The target is a bacterial CENP-V/GFA domain-containing protein: MPKSASAGIASGQCLCGRVAFEIDVPARWAWHDHSATSRRAHGAAYATYVGSWRKRFRIVSGADAISRYEDGTAKATRSFCGSCGSPLFYERVRSPHMVNISRALFSARTGREPLYHVAIEEAPDWAYAGAPLVPLKGFPGVVWQRAQRRKRGQREGMF

The starting design is a helical minibinder of 84 residues: MDTPEFREAIERIRERYLELKEEYGIPQPWEEQRDNVRSALEDAESPEEAVGMLRSAGMGILLHRDPELRRKIRRAYLLYKAQQ

Here is the predicted structure of the unmutated complex.
């Protein structure tokens, strides 16, 4: 198959701009994570991540400003900007090929929409007010939101 | 470029994915997962790595539950690399 659909690049940065990074588009996975761990890591009602192959992820500048927290319970390392505190990405021992990056830090589309909600049973009762979610059969705690159909003609065919 | 054997292996993965998609209510179309499969086959350095990469992505839910899908991925890896 031809490579005519070669991935573009999506760039992101921390709040202060010291740390910049990029991925080859598209990201391979995207989700909203309602786990207590993710909520605490971000101080947020939930965290949205995109997953990229490690080989397709690069720190472009500011690597020396990255601080890391080793979460022994979750077997994960969480990287954040040591200057401004922005949570950047995390890596799990059991998923050595994937880097899970804070979606909100990208200034461009990443090529995957976060349709899944993971660990929904851990969500606080005040946190979700969106459209009804559909259970993934056989996988407790995973739900998804149906994508809405786009109306522009030039978007015909999936890209 | 793609050999008939590799194209057949991808078709076997597509068939199994569509069955699992129906069974579990998976929202992602095959084309999206096919892109992930090909990307993993390209970047992996072993059949086990290819499966591990895809377990970390959107197919991970299915690859955890379905040994048949894992076997098909490993076979596709071997055929993909053989044609490189």
């Amino acid at each position: 198959m031809p490579k005519s659909a070669s991935a573009g690049i999506a760039s992101g940065q921390c709040l202060c701009g010291r740390v910049a990074f990029e991925i080859d588009v598209p990201a391979r996975w995207a989700w909203h994570d309602h786990s207590a761990t993710s909520r605490r890591a971000h101080g947020a009602a939930y965290a949205t991540y995109v997953g990229s192959w490690r080989k397709r992820f690069r720190i472009v500048s500011g690597a020396d400003a990255i601080s890391r927290y080793e979460d022994g319970t979750a077997k994960a390392t969480r990287s954040f900007c040591g200057s401004c505190g922005s949570p950047l990405f995390y890596e799990r021992v059991r998923s050595p090929h994937m880097v899970n990056i804070s979606r909100a830090l990208f200034s461009a589309r990443t090529g995957r929409e976060p349709l899944y909600h993971v660990a929904i049973e851990e969500a606080p009762d005040w946190a979700y007010a969106g459209a009804p979610l559909v259970p993934l059969k056989g996988f407790p705690g995973v739900v998804w939101q149906r994508a809405q159909r786009r109306k522009r003609g030039q978007r015909e065919g999936m890209f | 470029m793609d050999t008939p054997e590799f194209r057949e292996a991808i078709e076997r993965i597509r068939e199994r994915y569509l069955e699992l998609k129906e069974e579990y209510g998976i929202p992602q179309p095959w084309e999206e997962q096919r892109d992930n499969v090909r990307s993993a086959l390209e970047d992996a350095e072993s059949p086990e790595e290819a499966v591990g990469m895809l377990r970390s992505a959107g197919m991970g839910i299915l690859l955890h539950r379905d040994p048949e899908l894992r076997r098909k991925i490993r076979r596709a890896y071997l055929l993909y690399k053989a044609q490189q």

The site combines strands carrying the target's Arg28, Trp29, Trp53, Met98 and Tyr116 with loops carrying Lys55, Arg56, Ser95, His97 and Arg112, so it is rich in positive charges and aromatic rings. The binder meets it mainly with helix 2, helix 3 and the loop before helix 2. All structures and binding outcomes here come from computation, not measurement. Each step edits the working design, meaning the best binder so far.

Q: What happens with glycine in place of Glu49, in helix 3?

A: Predicted affinity decreases. The glutamate rests against the target's His97 and hydrogen-bonds to it, while glycine hardly reaches it. Glycine also tends to loosen helices, which may add to the cost.

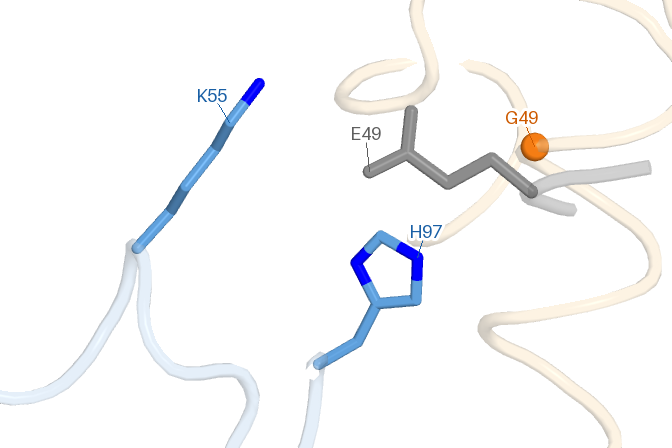
Glycine in place of Glu49 near the target's Lys55 and His97, with the old side chain gray, the new residue orange and target residues blue. Throughout, dashed lines are the polar contacts of just the one model drawn; a bond that most other predictions lack is treated as absent in the text.

Q: How about aspartate in place of Ser56, together with arginine in place of Ile61?

A: Predicted affinity increases, and both edits enter the working design. In helix 3, serine hydrogen-bonds to the target's Ser95 and touches Met98. Aspartate instead lies against Ser95 and His97, hydrogen-bonding to the histidine's backbone and side chain. The binder's Glu49 trades its hydrogen bond to His97 for a salt bridge with the target's Lys55. Position 61, in helix 4, has no lasting contact either way, but this step cannot separate the edits.

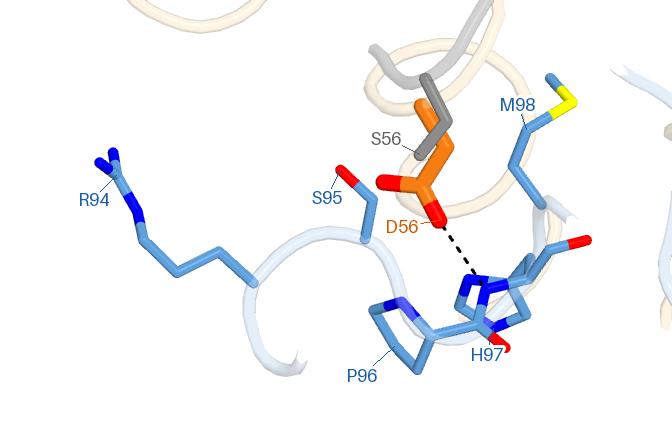
Aspartate in place of Ser56, with the target's Arg94 through Met98.

Q: What does asparagine in place of Ile26 do in the loop before helix 2?

A: It increases predicted affinity and is kept. Isoleucine has no steady partner, and asparagine only brushes the target's Phe139. Nearby, the binder's Gln28 gains a hydrogen bond to the backbone of the target's Arg28, so the benefit may come from how the loop settles.

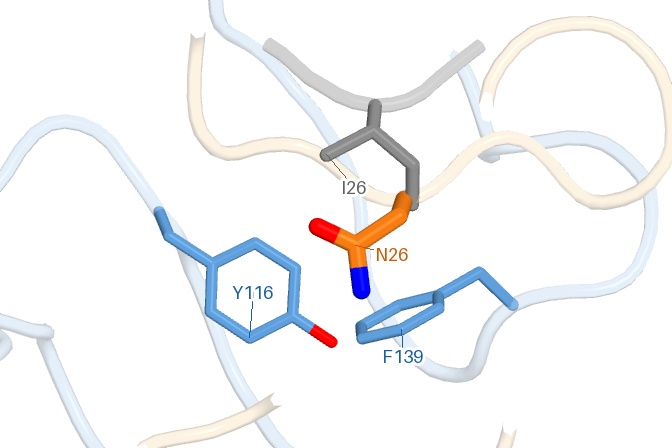
Asparagine in place of Ile26, with the target's Tyr116 and Phe139.

Q: And tryptophan in place of Pro27, next door?

A: Predicted affinity holds about level, so proline stays. Proline touches the target's Tyr116, Leu136 and Phe139, whereas the much larger tryptophan keeps only Tyr116. The extra bulk finds no new partner.

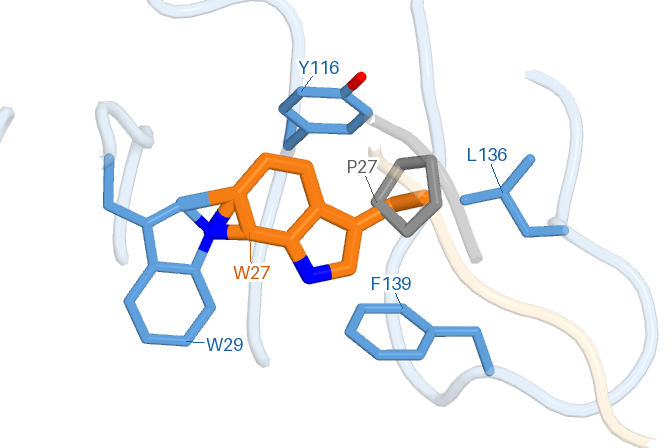
Tryptophan in place of Pro27, with the target's Trp29, Tyr116, Leu136 and Phe139.

Q: What follows from valine in place of Ala40, in helix 2?

A: Predicted affinity decreases sharply. Both residues sit against the target's Trp53, so the contacts alone do not explain the loss. Valine branches close to the backbone and may fit the helix or the available space poorly.

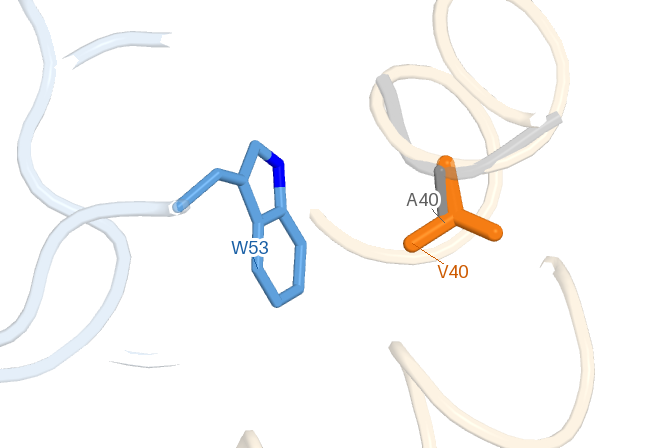
Valine in place of Ala40, beside the target's Trp53.

Q: What if serine returns in place of Asp56?

A: There is a large decrease in predicted affinity. Serine touches the target's Met98 but gives up the packing against Ser95 and His97 and the hydrogen bonds to His97. Because the binder's Arg61 remains, this step isolates the value of Asp56, which stays.

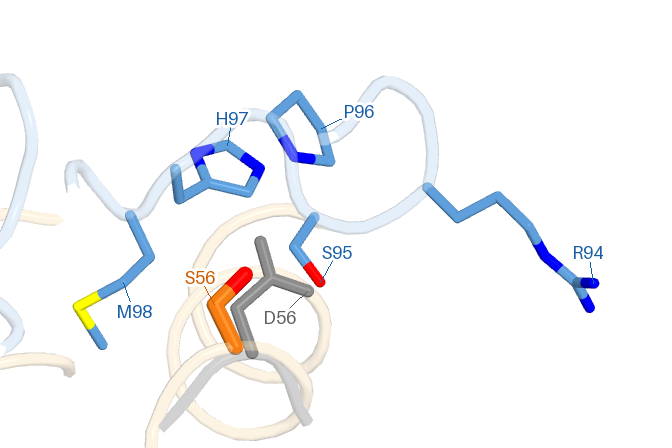
Serine in place of Asp56, with the target's Arg94 through Met98.

Q: How does alanine in place of Asn36, in helix 2, fare?

A: Predicted affinity decreases steeply. Asparagine hydrogen-bonds to the target's Arg112 and to both the backbone and side chain of Arg28, while alanine merely grazes Arg28 and Trp53. The binder shifts, and its Pro27, Gln28 and Glu32 lose contacts too, suggesting that Asn36 anchors this stretch.

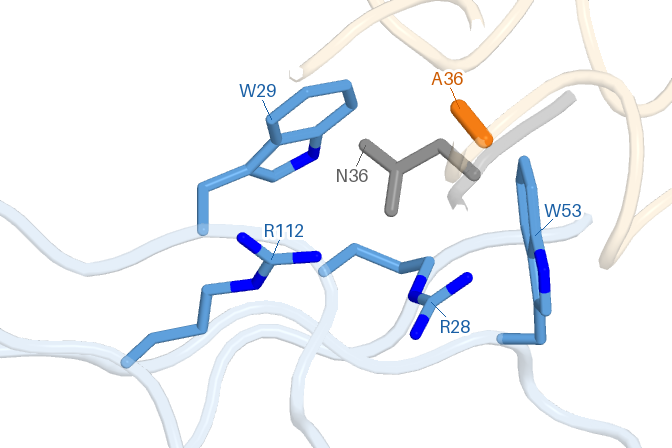
Alanine in place of Asn36, with the target's Arg28, Trp29, Trp53 and Arg112.

Q: What about histidine in place of Asn36?

A: Predicted affinity decreases, so asparagine remains. Histidine still leans on the target's Arg28 but makes none of asparagine's hydrogen bonds. The binder's Glu32 and Ala57 gain hydrogen bonds to the target's Tyr116 and Trp29, respectively, yet the same neighboring contacts vanish as with alanine. Polarity alone seems insufficient without asparagine's geometry.

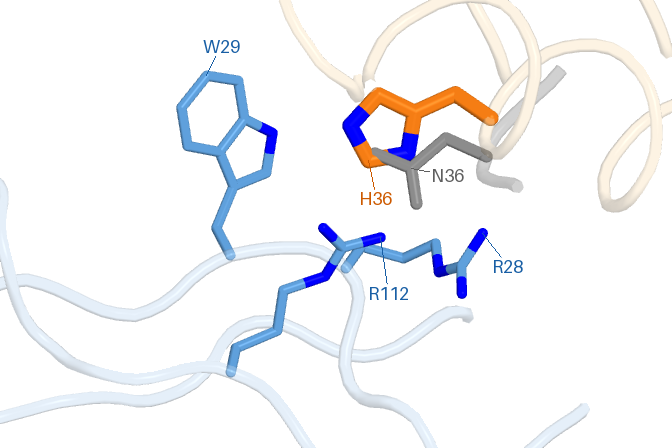
Histidine in place of Asn36, with the target's Arg28, Trp29 and Arg112.

Q: What comes of proline in place of Gly58, at the start of helix 4?

A: Predicted affinity increases, and proline joins the working design. Glycine scarcely meets the target's Trp29, whereas proline's ring packs against it. Proline is also often comfortable at the start of a helix. Elsewhere, the binder's Gly52 backbone gains a hydrogen bond to the target's His97, and the binder's Leu54 takes over from Ala40 against the target's Trp53.

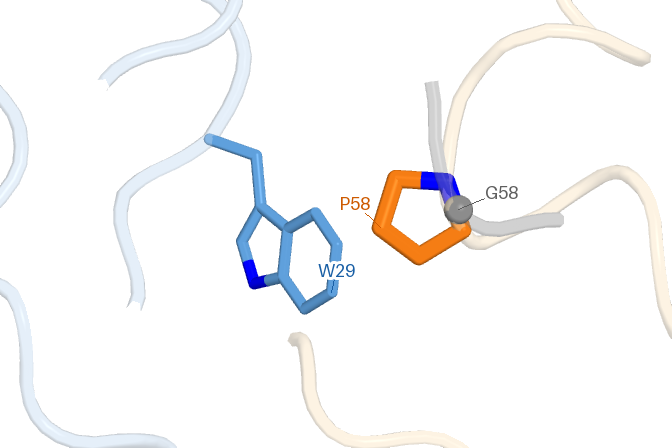
Proline in place of Gly58, beside the target's Trp29.

Q: What is the effect of lysine in place of Arg12, in helix 1?

A: Predicted affinity is essentially unchanged, and arginine stays. The binder shifts on the target, but neither positively charged side chain makes a lasting contact.

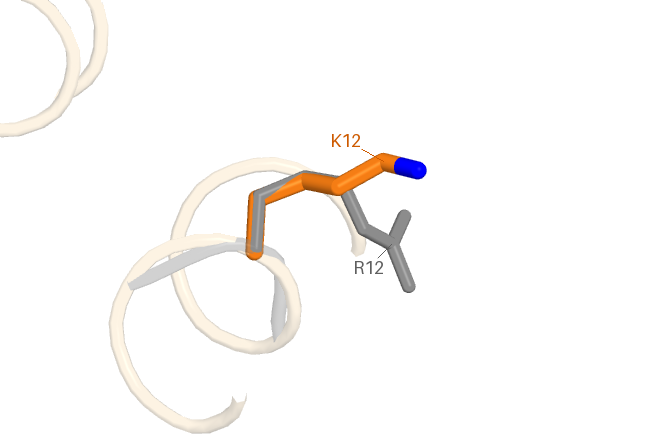
Lysine in place of Arg12, with the old binder overlaid on the new pose and no target residue close enough to draw.

Q: How does the design respond to alanine in place of Gln33, in helix 2?

A: Predicted affinity stays about the same, so the edit is dropped. The pose moves, but neither residue engages the target steadily, despite lying on an interface helix.

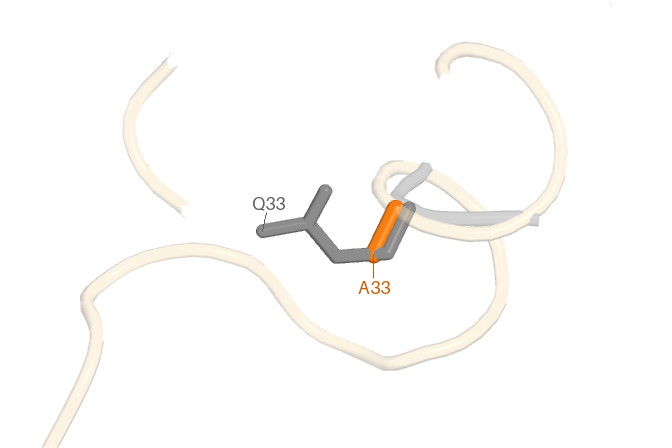
Alanine in place of Gln33, with the old binder overlaid on the new pose and no target residue in drawing range.

Q: And lysine in place of the binder's Arg55, in helix 3?

A: There is no real change in predicted affinity, and arginine is retained. The swap preserves the charge, and neither side chain holds on to the target.

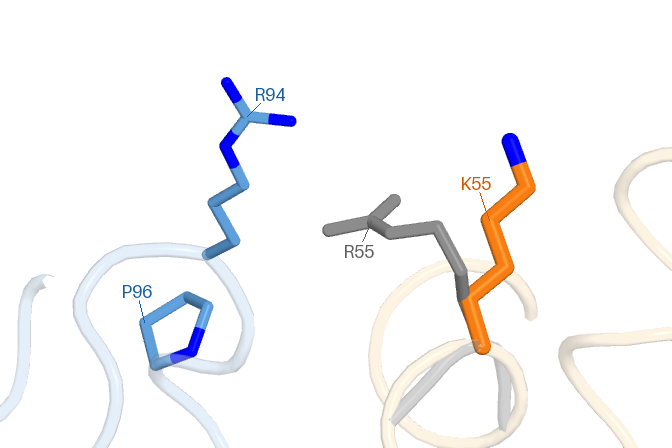
Lysine in place of Arg55, with the target's Arg94 and Pro96.

Q: What happens with asparagine in place of Arg34 plus phenylalanine in place of Asp43, both in helix 2?

A: The pair decreases predicted affinity. Position 34 has no stable target contact before or after. Phenylalanine keeps the backbone hydrogen bond to the target's Lys55 but replaces a salt bridge to Arg56 with packing, and the binder's Glu42 loses its own bridge to that arginine. The shifted binder picks up contacts with the target's Leu136, Lys137 and Phe139. Lost charge pairing is a plausible cause, though neither edit is tested alone.

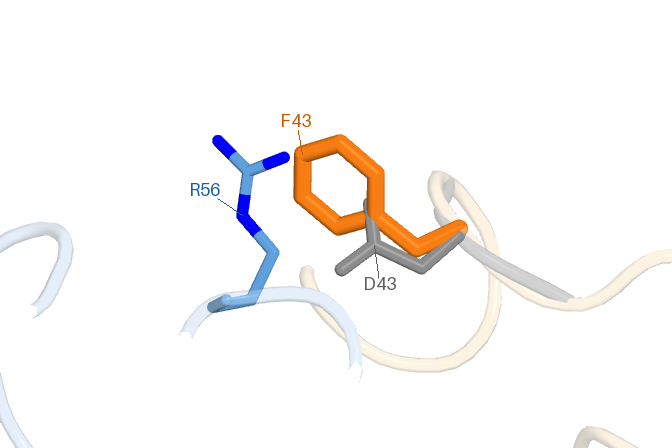
Phenylalanine in place of Asp43 near the target's Arg56, with the old binder overlaid on the new pose.

Q: How does valine in place of Ala40 behave now that the binder carries Pro58?

A: Predicted affinity again decreases. Alanine now only skims the target's Trp53, and valine restores fuller contact, while the binder's Asp43 adds packing against the target's Arg56. More contact does not help, which fits the idea that branching is awkward here.

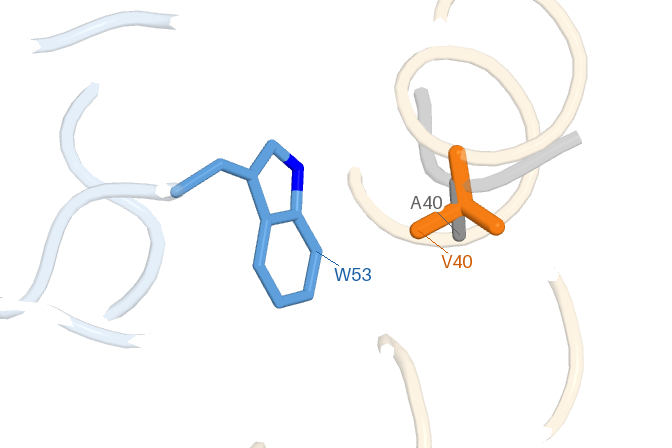
Valine in place of Ala40, with the target's Trp53.

Q: What does leucine in place of Ser39 do in helix 2?

A: It greatly decreases predicted affinity. Serine's small hydroxyl hydrogen-bonds to the target's Arg28 and Trp53. Leucine presses against both, and against Arg56, but its side chain cannot form those bonds, and the binder moves. Hydrophobic bulk appears a poor substitute.

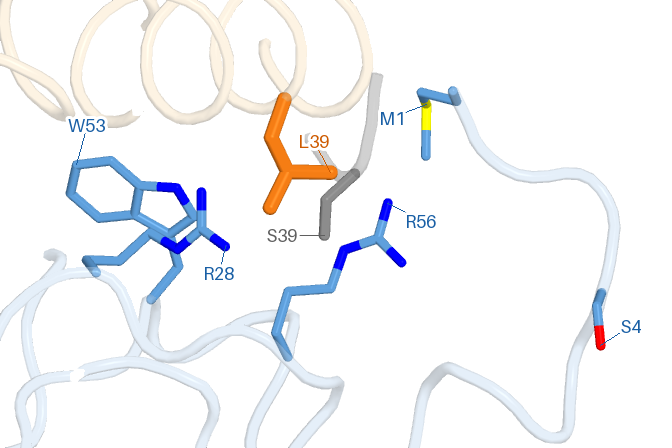
Leucine in place of Ser39, with the target's Met1, Ser4, Arg28, Trp53 and Arg56.

Q: What about alanine in place of Gln33 combined with glutamate in place of Leu78?

A: Predicted affinity barely moves, and neither edit is kept. Position 33 in helix 2 and position 78 in helix 5 lack steady target contacts with either the old or the new residues.

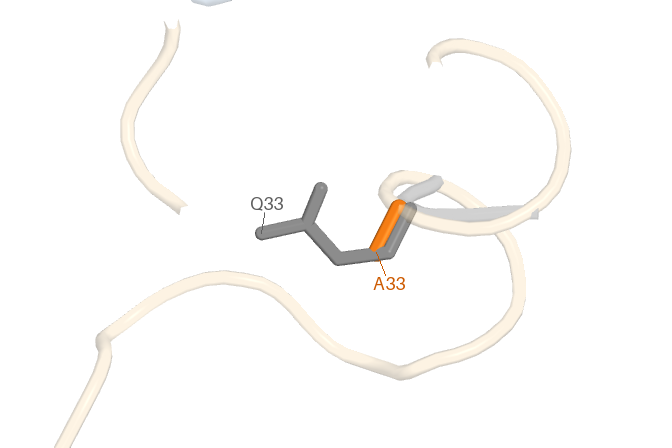
Alanine in place of Gln33, with the old binder laid over the new pose and no target residue near enough to show.

Q: What results from lysine in place of Arg7, in helix 1?

A: Predicted affinity is much the same, so arginine stays. The charge is conserved, and neither residue has a consistent partner on the target.

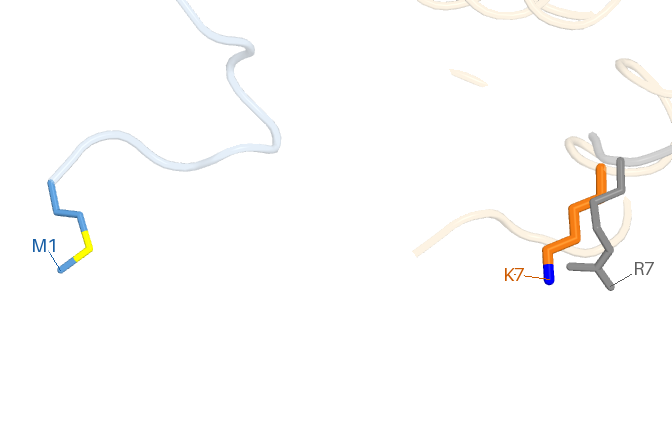
Lysine in place of Arg7, with the target's Met1.

Q: How does isoleucine in place of the binder's Met53, in helix 3, turn out?

A: Predicted affinity decreases by a wide margin. Both side chains lie against the target's Trp53 and His97, and the binder's Asn36 even gains contact with that tryptophan, so the contacts leave the loss unexplained. Flexible methionine may fit the rings in a way that branched isoleucine cannot.

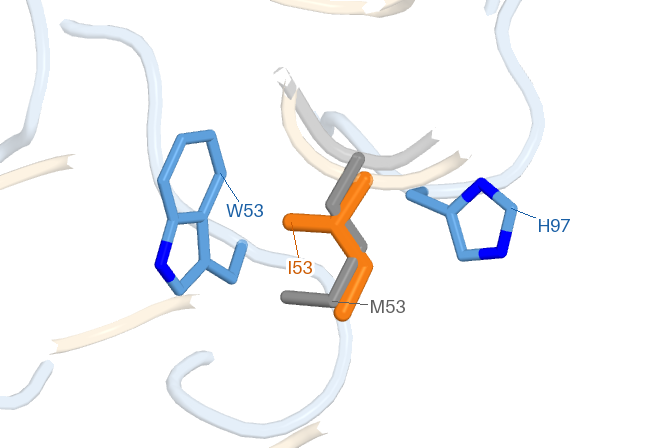
Isoleucine in place of Met53, with the target's Trp53 and His97.

The best design overall carries Asn26, Asp56, Pro58 and Arg61. Its predicted affinity is far higher than the starting design's, and its interface is modelled with confidence.

Its sequence is: MDTPEFREAIERIRERYLELKEEYGNPQPWEEQRDNVRSALEDAESPEEAVGMLRDAPMGRLLHRDPELRRKIRRAYLLYKAQQ

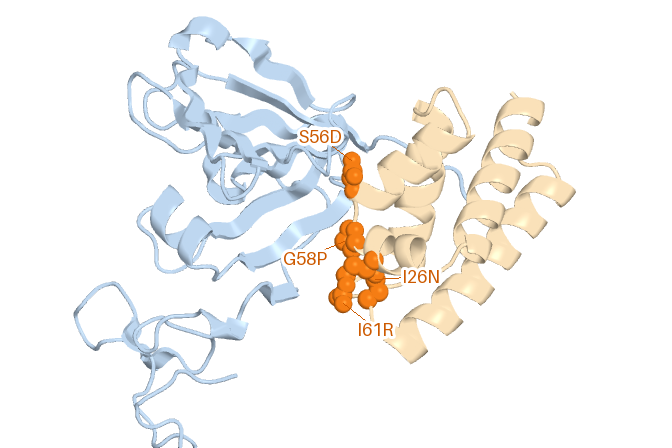
The whole final complex, with the target pale blue, the binder pale orange and side chains that differ from the start as orange spheres.

The predictions favor a binder that meets this target's positive charges with acidic and compact polar side chains. On helix 2, Glu32, Asp35, Glu42 and Asp43 form salt bridges across the target's Arg112, Arg28 and Arg56, while Glu49 on helix 3 pairs with the target's Lys55. Asparagine at binder position 36 and serine at 39 supply hydrogen bonds around the target's Arg28, and aspartate at 56 does the same for the target's His97.

Against the target's rings, the predictions favor flexible methionine at binder position 53 for Trp53 and His97, proline at 58 for Trp29, and small alanine at 40. Asparagine at 26 seems to help indirectly, while Arg61 has no demonstrated benefit of its own. They disfavor side chains that branch near the backbone at 40 or 53, glycine at 49, replacements that erase the hydrogen bonds at 36, 39 or 56, and probably the loss of charge at 43.